# A minibinder for the tryptophan site of an AbiEi family antitoxin

A tryptophan on one of the target's helices lies at the centre of this site, with hydrophobic side chains around it, a lysine at one end and an asparagine-bearing loop at the other. The target was a type IV toxin-antitoxin system AbiEi family antitoxin from Gammaproteobacteria, possibly a single domain of it, and the binder was an 83-residue helical minibinder.

Target sequence: MSRGLGAIHIWIEHYRTVLRPKLGGIRLVAPGDWREIPLTPNDYWGGEVAADELTRYLQPYELQLFTFEPLQKKLALLKAKPDPAGRLWLVPAFWGKGLDININAKALLAVAELLASSDSRNKEVAELINEQYLHLKILPETRV

Starting binder sequence: SELEEAKEFLKEVLKEMAEAIKNGDHKRVYELFKRAVDRYEDIVDRFKDDLDDDDLDDVFKVFAQILLLILNFKNELKKKKKQ

The two are predicted to dock like this:
């Protein structure tokens, strides 16, 4: 696996600068407790929630939920209110349906999103996840 | 176009990696991953001044699928070693 570690580093930077701004999705009013959001097998936590699941070191504030479900169907099931300033970001999953997301794949999704934020605490948590799961020598720096 | 060709190449590699995993051909999985990495790095280098190009989105998304697949594969091998 040491082969291709440079490619992971490059992809993480491109996630922040190119892919993430174009992912689309819908912003929703976040519930009081993200753990009560009903998930299907087609739903995957990213970002701060994934980071909390991996480390228990972060209390999630921004919520990123990837789904393979059609967004209109998911919106109806969640009964959540659309809000452009909402902290729950419902995002079309960009990887292939049927690909099981294991702990290392979750780590990649979490680190990429944490580094895309400007929050210095998220960078610290990304370093912890990297040390435990990804083992990149240096994480990409967040840039404006 | 070159970006469309890269996207289709990476899609084919992704399909072949999935088949190789299913068939237990672990050497081929890593060979295919290396080809994908080489092509992705080449595209990134040649388009580094145009990274906000919309046509790159699909290339990045397909390569993400390849990364997730190889990470899943490595984890499954680790679990089998423990058994």
């Amino acid at each position: 696996m040491s082969r291709g570690l440079g490619a992971i580093h490059i992809w993480i930077e491109h996630y922040r600068t190119v892919l993430r701004p174009k992912l689309g999705g819908i912003r929703l009013v976040a519930p009081g407790d993200w753990r009560e959001i009903p998930l299907t097998p087609n739903d995957y936590w990213g970002g701060e929630v994934a980071a909390d699941e991996l480390t228990r070191y972060l209390q999630p504030y921004e919520l990123q939920l990837f789904t393979f479900e059609p967004l209109q169907k998911k919106l109806a099931l969640l009964k959540a209110k659309p809000d452009p300033a909402g902290r729950l970001w419902l995002v079309p999953a960009f990887w292939g349906k049927g690909l099981d997301i294991n702990i290392n794949a979750k780590a990649l999704l979490a680190v990429a999103e944490l580094l895309a934020s400007s929050d210095s605490r998220n960078k610290e948590v990304a370093e912890l996840i990297n040390e435990q799961y990804l083992h990149l020598k240096i994480l990409p720096e967040t840039r404006v | 176009s070159e970006l469309e060709e890269a996207k289709e190449f990476l899609k084919e590699v992704l399909k072949e990696m999935a088949e190789a995993i299913k068939n237990g051909d672990h050497k081929r999985v890593y060979e295919l991953f290396k080809r994908a990495v080489d092509r992705y790095e080449d595209i990134v280098d040649r388009f580094k001044d145009d990274l906000d190009d919309d046509d790159l989105d699909d290339v990045f998304k397909v390569f993400a699928q390849i990364l997730l697949l190889i990470l899943n594969f490595k984890n499954e091998l680790k679990k089998k070693k423990k058994q």

All structures were predicted, and every binding outcome was computed from them rather than measured.

At the start, the binder's helix 3 ran from the target's Lys22, past the central Trp11, to the loop holding Asn102. Binder helix 2 lay alongside, against the target's Ala7, Ile10 and His14. Each round made one or more replacements in the best binder so far, called the reference, which was initially the starting design.

## The helical face around Trp11

In round 1, Ala64 to Lys lowered the binder's predicted affinity for the target relative to the reference. Ala64, in helix 3, had rested against the target's Trp11 and Phe94, whereas the variant could not be placed with confidence. A long, charged side chain probably fitted poorly against these rings.

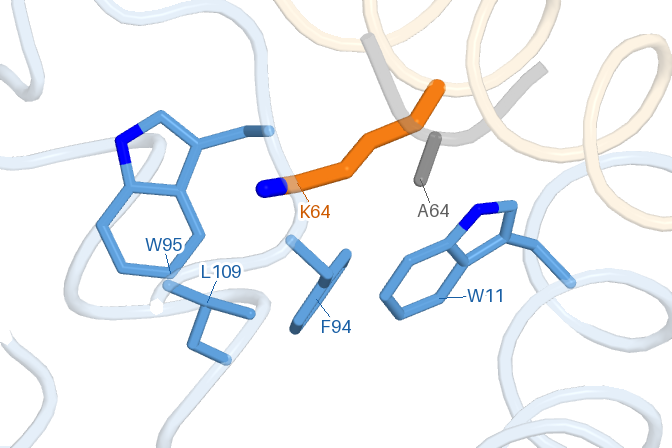
Binder Ala64 to Lys beside target Trp11, Phe94, Trp95 and Leu109, with the old side chain gray, the new one orange and target residues blue. In every panel, a dashed line is a polar contact in that particular model; a bond that most other predictions lack is treated as absent in the text.

The Lys61 to Ile variant of round 2 was expected to bind about as tightly as the reference. Both side chains leaned on the target's Leu19 from helix 3, suggesting that a stretch of hydrocarbon sufficed with or without a charge. Binder Gln65 lost its hydrogen bond to the backbone of target Gly96, at no evident cost.

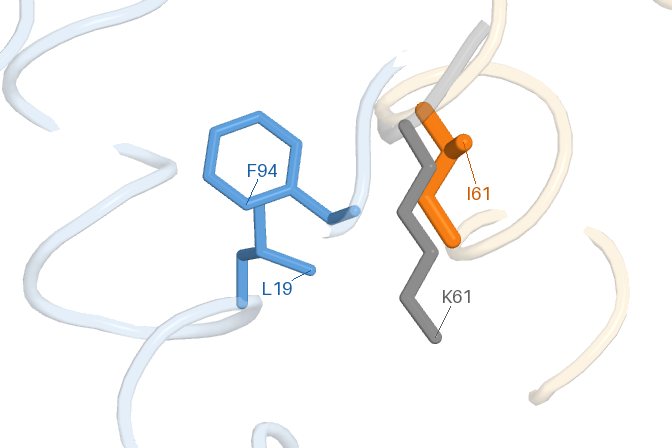
Binder Lys61 to Ile, with target Leu19 and Phe94.

Round 3 combined Ala64 to Glu with Asn75 to Glu, and according to the model the pair likely diminished binding. No reliable pose emerged. Asn75, late in helix 3, had touched the target's Asn102. A carboxylate at position 64, against the target's aromatic rings, was a plausible cause, but the two replacements were not separated.

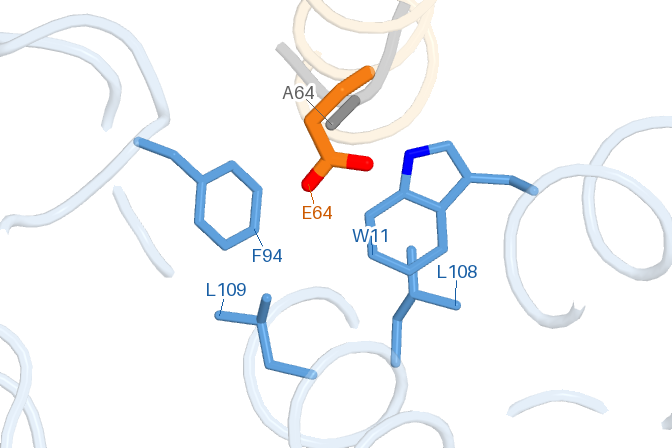
Binder Ala64 to Glu, with target Trp11, Phe94, Leu108 and Leu109.

Following Glu41 to Asp in round 4, predicted affinity was essentially maintained. This helix 2 glutamate had only grazed the target's Gly6, Ala7 and Ile10, and the shorter aspartate just reached Ile10, so there seemed little to lose. The salt bridge from binder Asp54 to target Lys22 also disappeared.

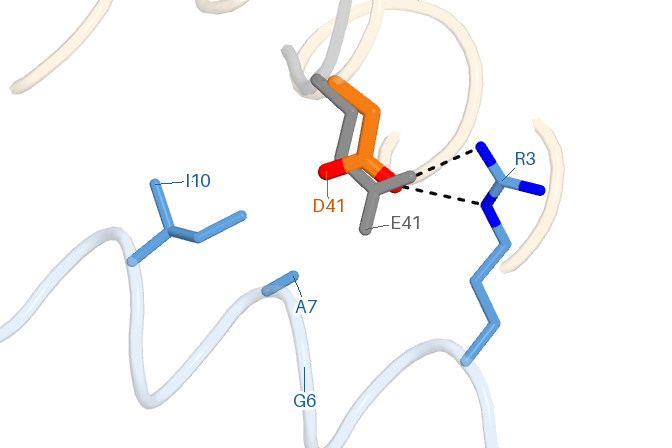
Binder Glu41 to Asp, with target Arg3, Gly6, Ala7 and Ile10.

In round 5, the Leu67 to Gln variant was expected to bind more weakly than the reference. Leu67, in helix 3, had nestled among the target's Ile8, Trp11 and Leu108, and without it the position of the binder became uncertain. An amide there would probably have given up water without finding hydrogen-bonding partners.

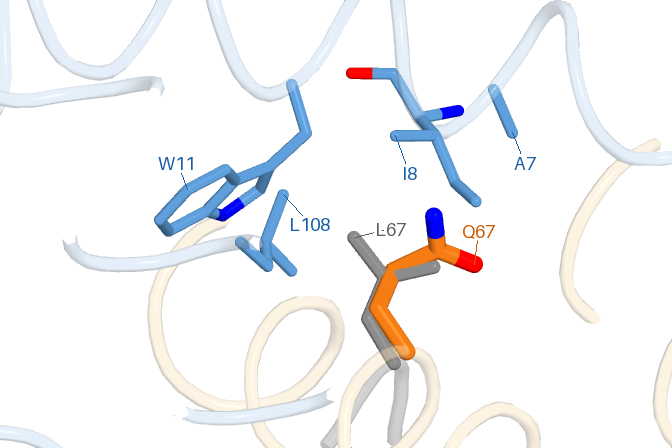
Binder Leu67 to Gln, with target Ala7, Ile8, Trp11 and Leu108.

Round 6 tried Ala64 to Pro, which the model suggested had little effect on binding. Proline can strain a helix, but it is compact and nonpolar, and it kept alanine's contacts with target Trp11 and Phe94. Nearby contacts were reshuffled: binder Leu68, for example, traded the target's Trp95 for Leu108.

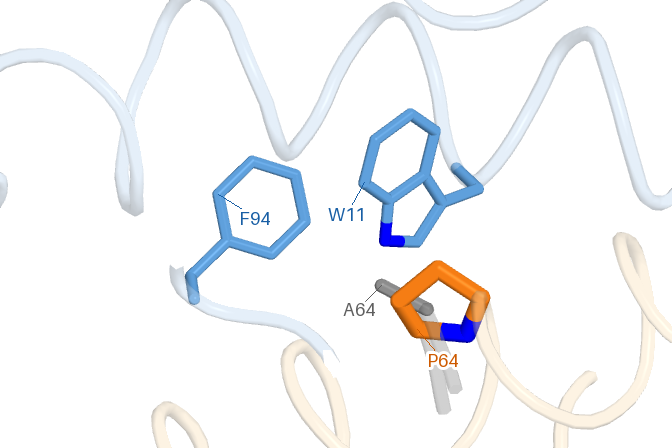
Binder Ala64 to Pro, with target Trp11 and Phe94.

## The binder's loop and the far end of helix 3

After Leu51 to Asp in round 7, computed affinity stayed level with the reference. The new loop residue still touched the target's Val18, and its backbone bonded to target Lys22, while binder Asp52 and Asp54 lost their links to that lysine. The loop seemed able to meet this edge in more than one way.

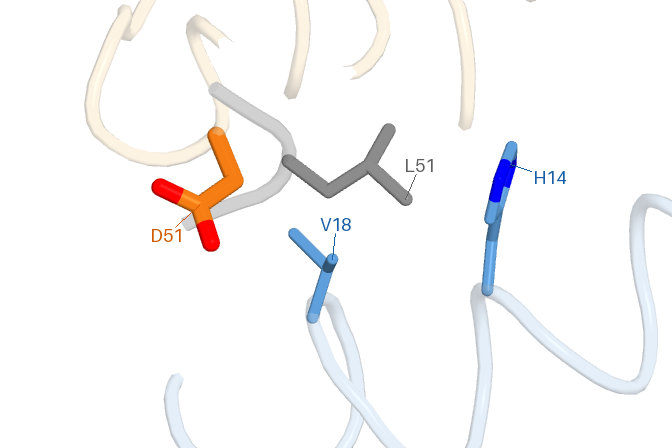
Binder Leu51 to Asp, with target His14 and Val18.

The Asp53 to Ser variant of round 8 was also expected to bind about as tightly as the reference. Either residue at this loop position only brushed the target's Lys22, so the charge probably contributed little. The binder's Asp54 salt bridge again dropped out.

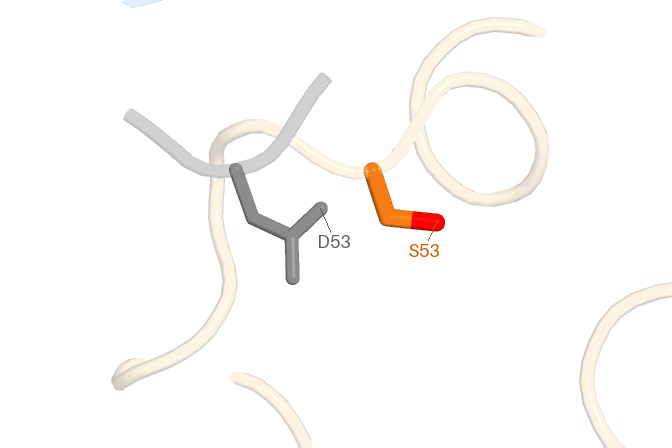
Binder Asp53 to Ser, with no target residue near enough to be drawn.

Round 9 paired Asp52 to Glu with Asn75 to Gln, and by the model's account binding was likely unchanged. Position 52 held target Lys22 through a backbone hydrogen bond, which the longer side chain preserved. Gln75 reached beyond the target's Asn102 to touch Ile103 and hydrogen-bond to Asn104, without a net benefit. The starting design therefore remained the reference.

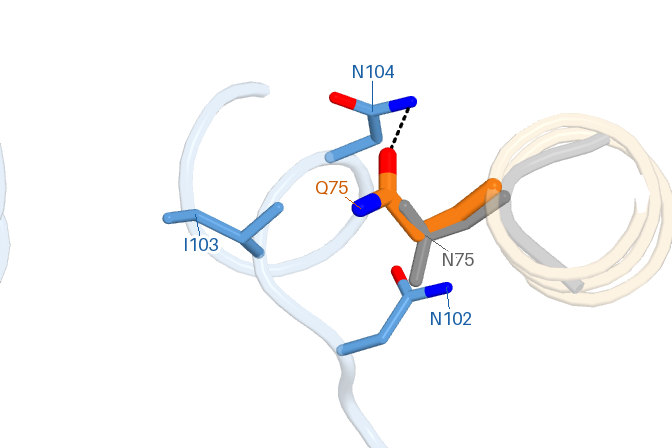
Binder Asn75 to Gln, with target Asn102, Ile103 and Asn104.

## The central patch and the Trp95 to Asn102 loop

Following Gln65 to Thr in round 10, predicted affinity increased greatly. Gln65, in helix 3, had lain against the target's Trp95 and bonded to the backbone of Gly96; threonine kept only the hydrogen bond. Binder Leu68 gained contact with target Leu109, and binder Leu71 reached target Leu134 while losing its backbone bond to Asn102. The shorter side chain may have let the helix settle more snugly, although these shifts did not fully explain the size of the gain. This variant became the reference.

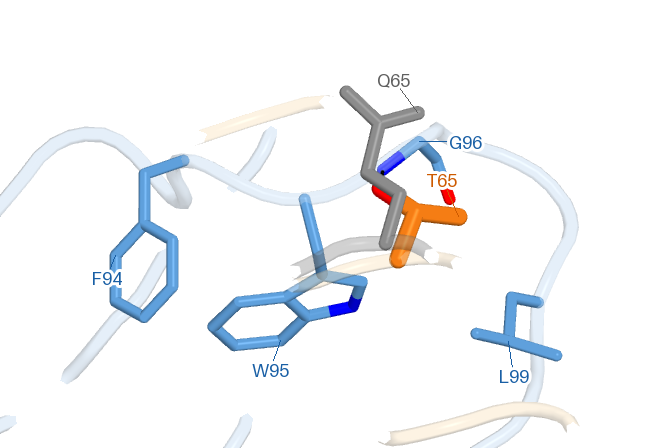
Binder Gln65 to Thr, with target Phe94, Trp95, Gly96 and Leu99.

Round 11 brought Val44 to Ile together with Phe63 to Val, a variant expected to bind more weakly than the new reference. In helix 2, Ile44 kept contact with target His14 but lost Ile10. In helix 3, Val63 touched target Trp11 where the phenylalanine had reached Ala7, and binder Leu68 lost target Leu109. Looser packing was a likely cause, but neither replacement could be singled out.

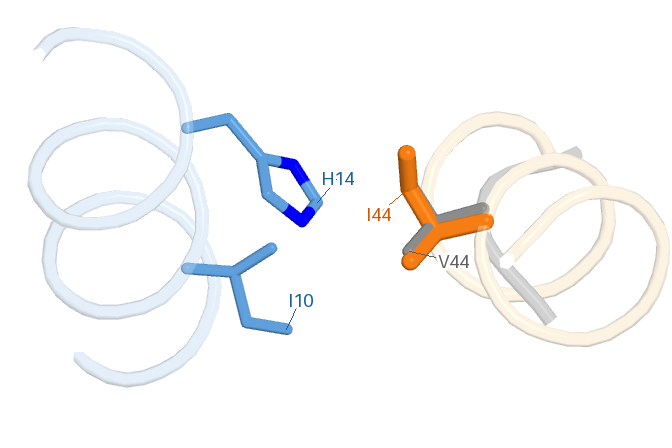
Binder Val44 to Ile, with target Ile10 and His14.

In round 12, Ala64 to Met likely diminished binding severely, according to the model. Methionine kept the target's Trp11 and Phe94 and added Trp95, Leu108 and Leu109. Yet binder Tyr40 lost target Ile10, and binder Asp52 and Asp54 let go of target Lys22. The extra bulk may have shifted the binder out of its seat. With alanine and proline tolerated but lysine and methionine not, size appeared to matter here even for a nonpolar residue.

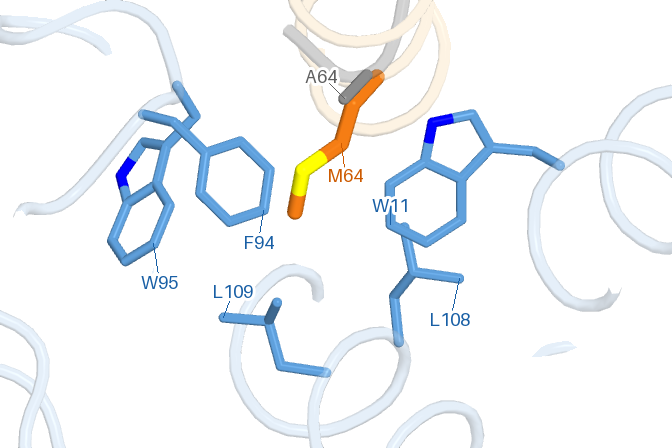
Binder Ala64 to Met, with target Trp11, Phe94, Trp95, Leu108 and Leu109.

With Ala64 to Lys and Lys74 to Phe in round 13, predicted affinity fell far below that of the reference. The model found no dependable placement for the binder. Lys74, late in helix 3, had scarcely reached the target's Arg3. Since lysine at position 64 had been unfavorable alone, it was the likelier cause, and the effect of Phe74 remained unknown.

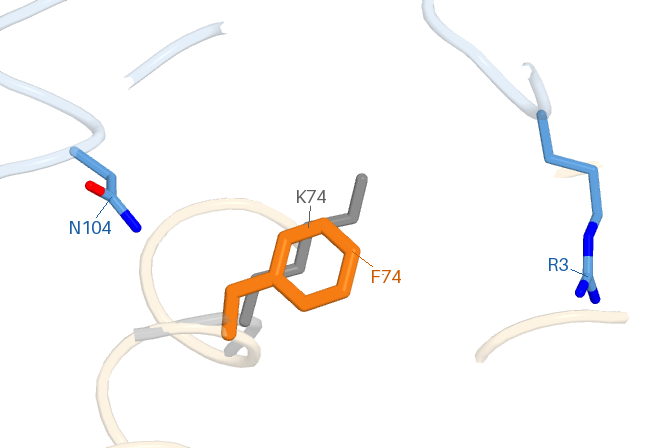
Binder Lys74 to Phe, with the variant laid onto the earlier design's pose beside target Arg3 and Asn104.

The Leu67 to Lys variant of round 14 was expected to bind much more weakly than the reference. As with glutamine, no trustworthy pose was obtained. Both results suggested that the pocket formed by the target's Ile8, Trp11 and Leu108 rejected polar groups, whether charged or neutral.

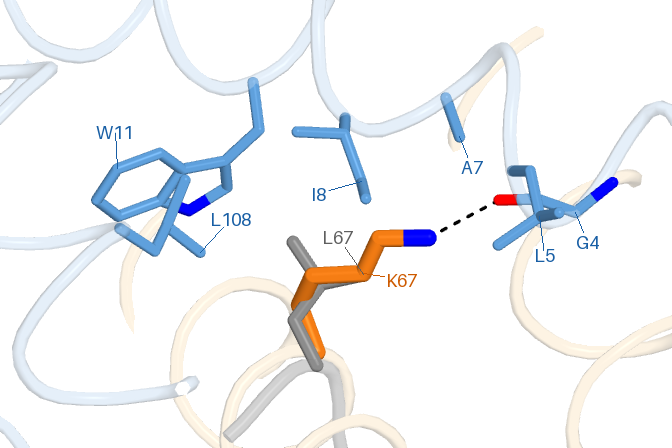
Binder Leu67 to Lys, with target Ala7, Ile8, Trp11 and Leu108 among the residues drawn.

Round 15 tried Asn72 to Leu, and the model indicated a large loss of binding. From helix 3, Asn72 had hydrogen-bonded to the backbone of target Asp100 and Asn102 and to the Asn102 side chain. Leucine merely rested against target Leu99 and Asn102. Exposed backbone in a loop needs polar partners, and added hydrophobic contact evidently could not stand in for them. The Thr65 design stayed the reference.

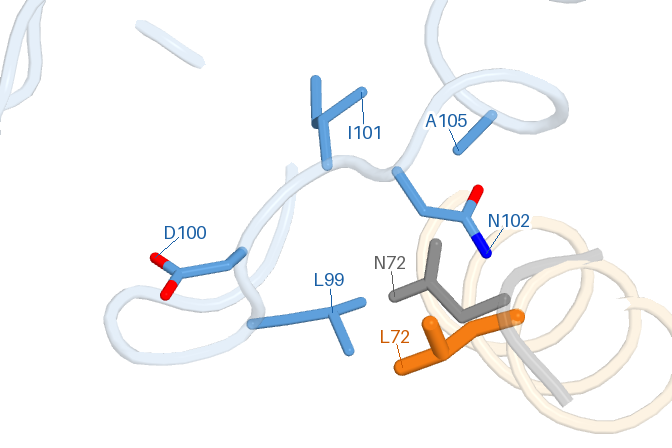
Binder Asn72 to Leu, with target Leu99, Asp100, Ile101, Asn102 and Ala105.

## The flanks of the interface

Following Val37 to Ser and Asp57 to Ile in round 16, computed affinity increased. In helix 2, Val37 had pressed on the target's Ala7, whereas serine only skimmed Gly4 and Ala7, and binder Glu41 gained a hydrogen bond to the Ala7 backbone. Early in helix 3, Ile57 exchanged a salt bridge with target Lys22 for packing against that lysine and Val18. Binder Leu51 also reached target Val18. Covering nonpolar surface may have outweighed an exposed ion pair, but either replacement could have been responsible. Both were carried into the new reference.

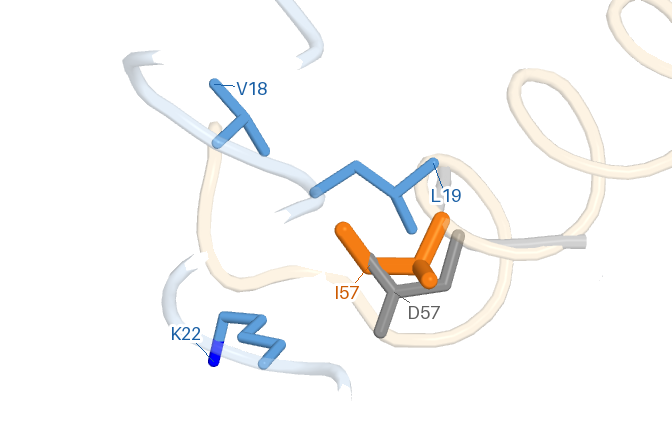
Binder Asp57 to Ile, with target Val18, Leu19 and Lys22.

In round 17, the variant with Asn75 to Gln alone was expected to bind about as tightly as the reference. Glutamine kept the contacts with target Asn102 and Asn104, and also touched Ile103 and bonded to its backbone. Such a bond at the rim may have been worth little more than one to water. The replacement was not kept.

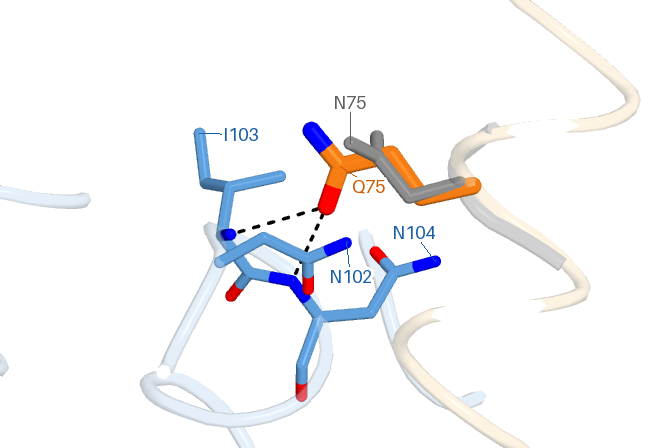
Binder Asn75 to Gln, with target Asn102, Ile103 and Asn104.

Round 18 tried Phe60 to His, which the model suggested enhanced binding. Both helix 3 residues lay against the target's His14 and Val18 and made a backbone hydrogen bond to Trp11, while binder Leu51 lost its contact with Val18 in the variant. A smaller, more polar ring may have suited the neighboring target histidine, but the contacts did not explain the gain. The replacement was kept.

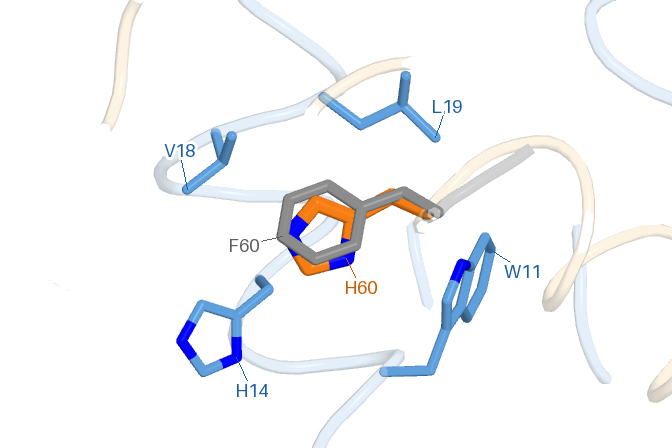
Binder Phe60 to His, with target Trp11, His14, Val18 and Leu19.

## The whole interface

The best design was the round 18 variant, carrying Val37 to Ser, Asp57 to Ile, Phe60 to His and Gln65 to Thr. It was predicted to bind far better than the starting design, with a confidently modelled interface.

Final binder sequence: SELEEAKEFLKEVLKEMAEAIKNGDHKRVYELFKRASDRYEDIVDRFKDDLDDDDLIDVHKVFATILLLILNFKNELKKKKKQ

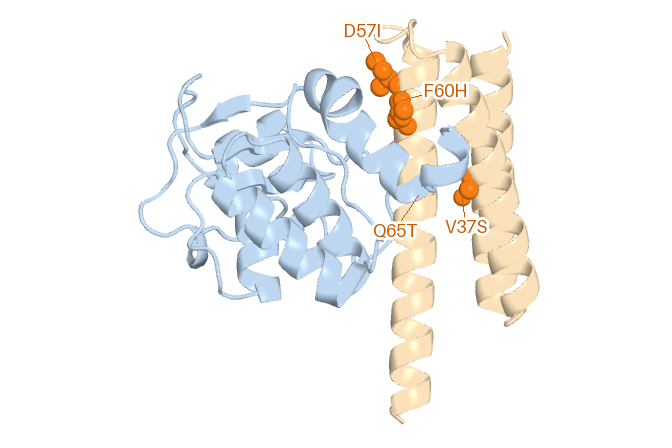
The final complex, with the target pale blue, the binder pale orange and side chains that differ from the start as orange spheres.

## What the target wants from a binder

The predictions favored a closely fitted, nonpolar face of helix 3 against the target's Trp11. Binder position 64 called for a small residue such as alanine, and position 67 for a hydrophobic one such as leucine. Binder Leu68 and Leu71 extended this face over target Ala105 and Leu108, though neither was varied. Val44 and Phe63 were best left as a pair.

Along the target's loop, the predictions favored polar binder residues able to bond to backbone: threonine at 65 for Gly96, and asparagine at 72 for Asp100 and Asn102. Toward the target's His14, Val18 and Lys22, they favored histidine at 60 and, as a combination, isoleucine at 57 with serine at 37. Binder positions 41, 51 to 53, 61 and 75 tolerated some substitution, and neither extra bonds at the rim nor the Asp54 salt bridge appeared to count for much.

The things to avoid, on these predictions, were long or charged side chains at binder position 64, polar ones at 67, and trading the hydrogen bonds of Asn72 for hydrophobic contact.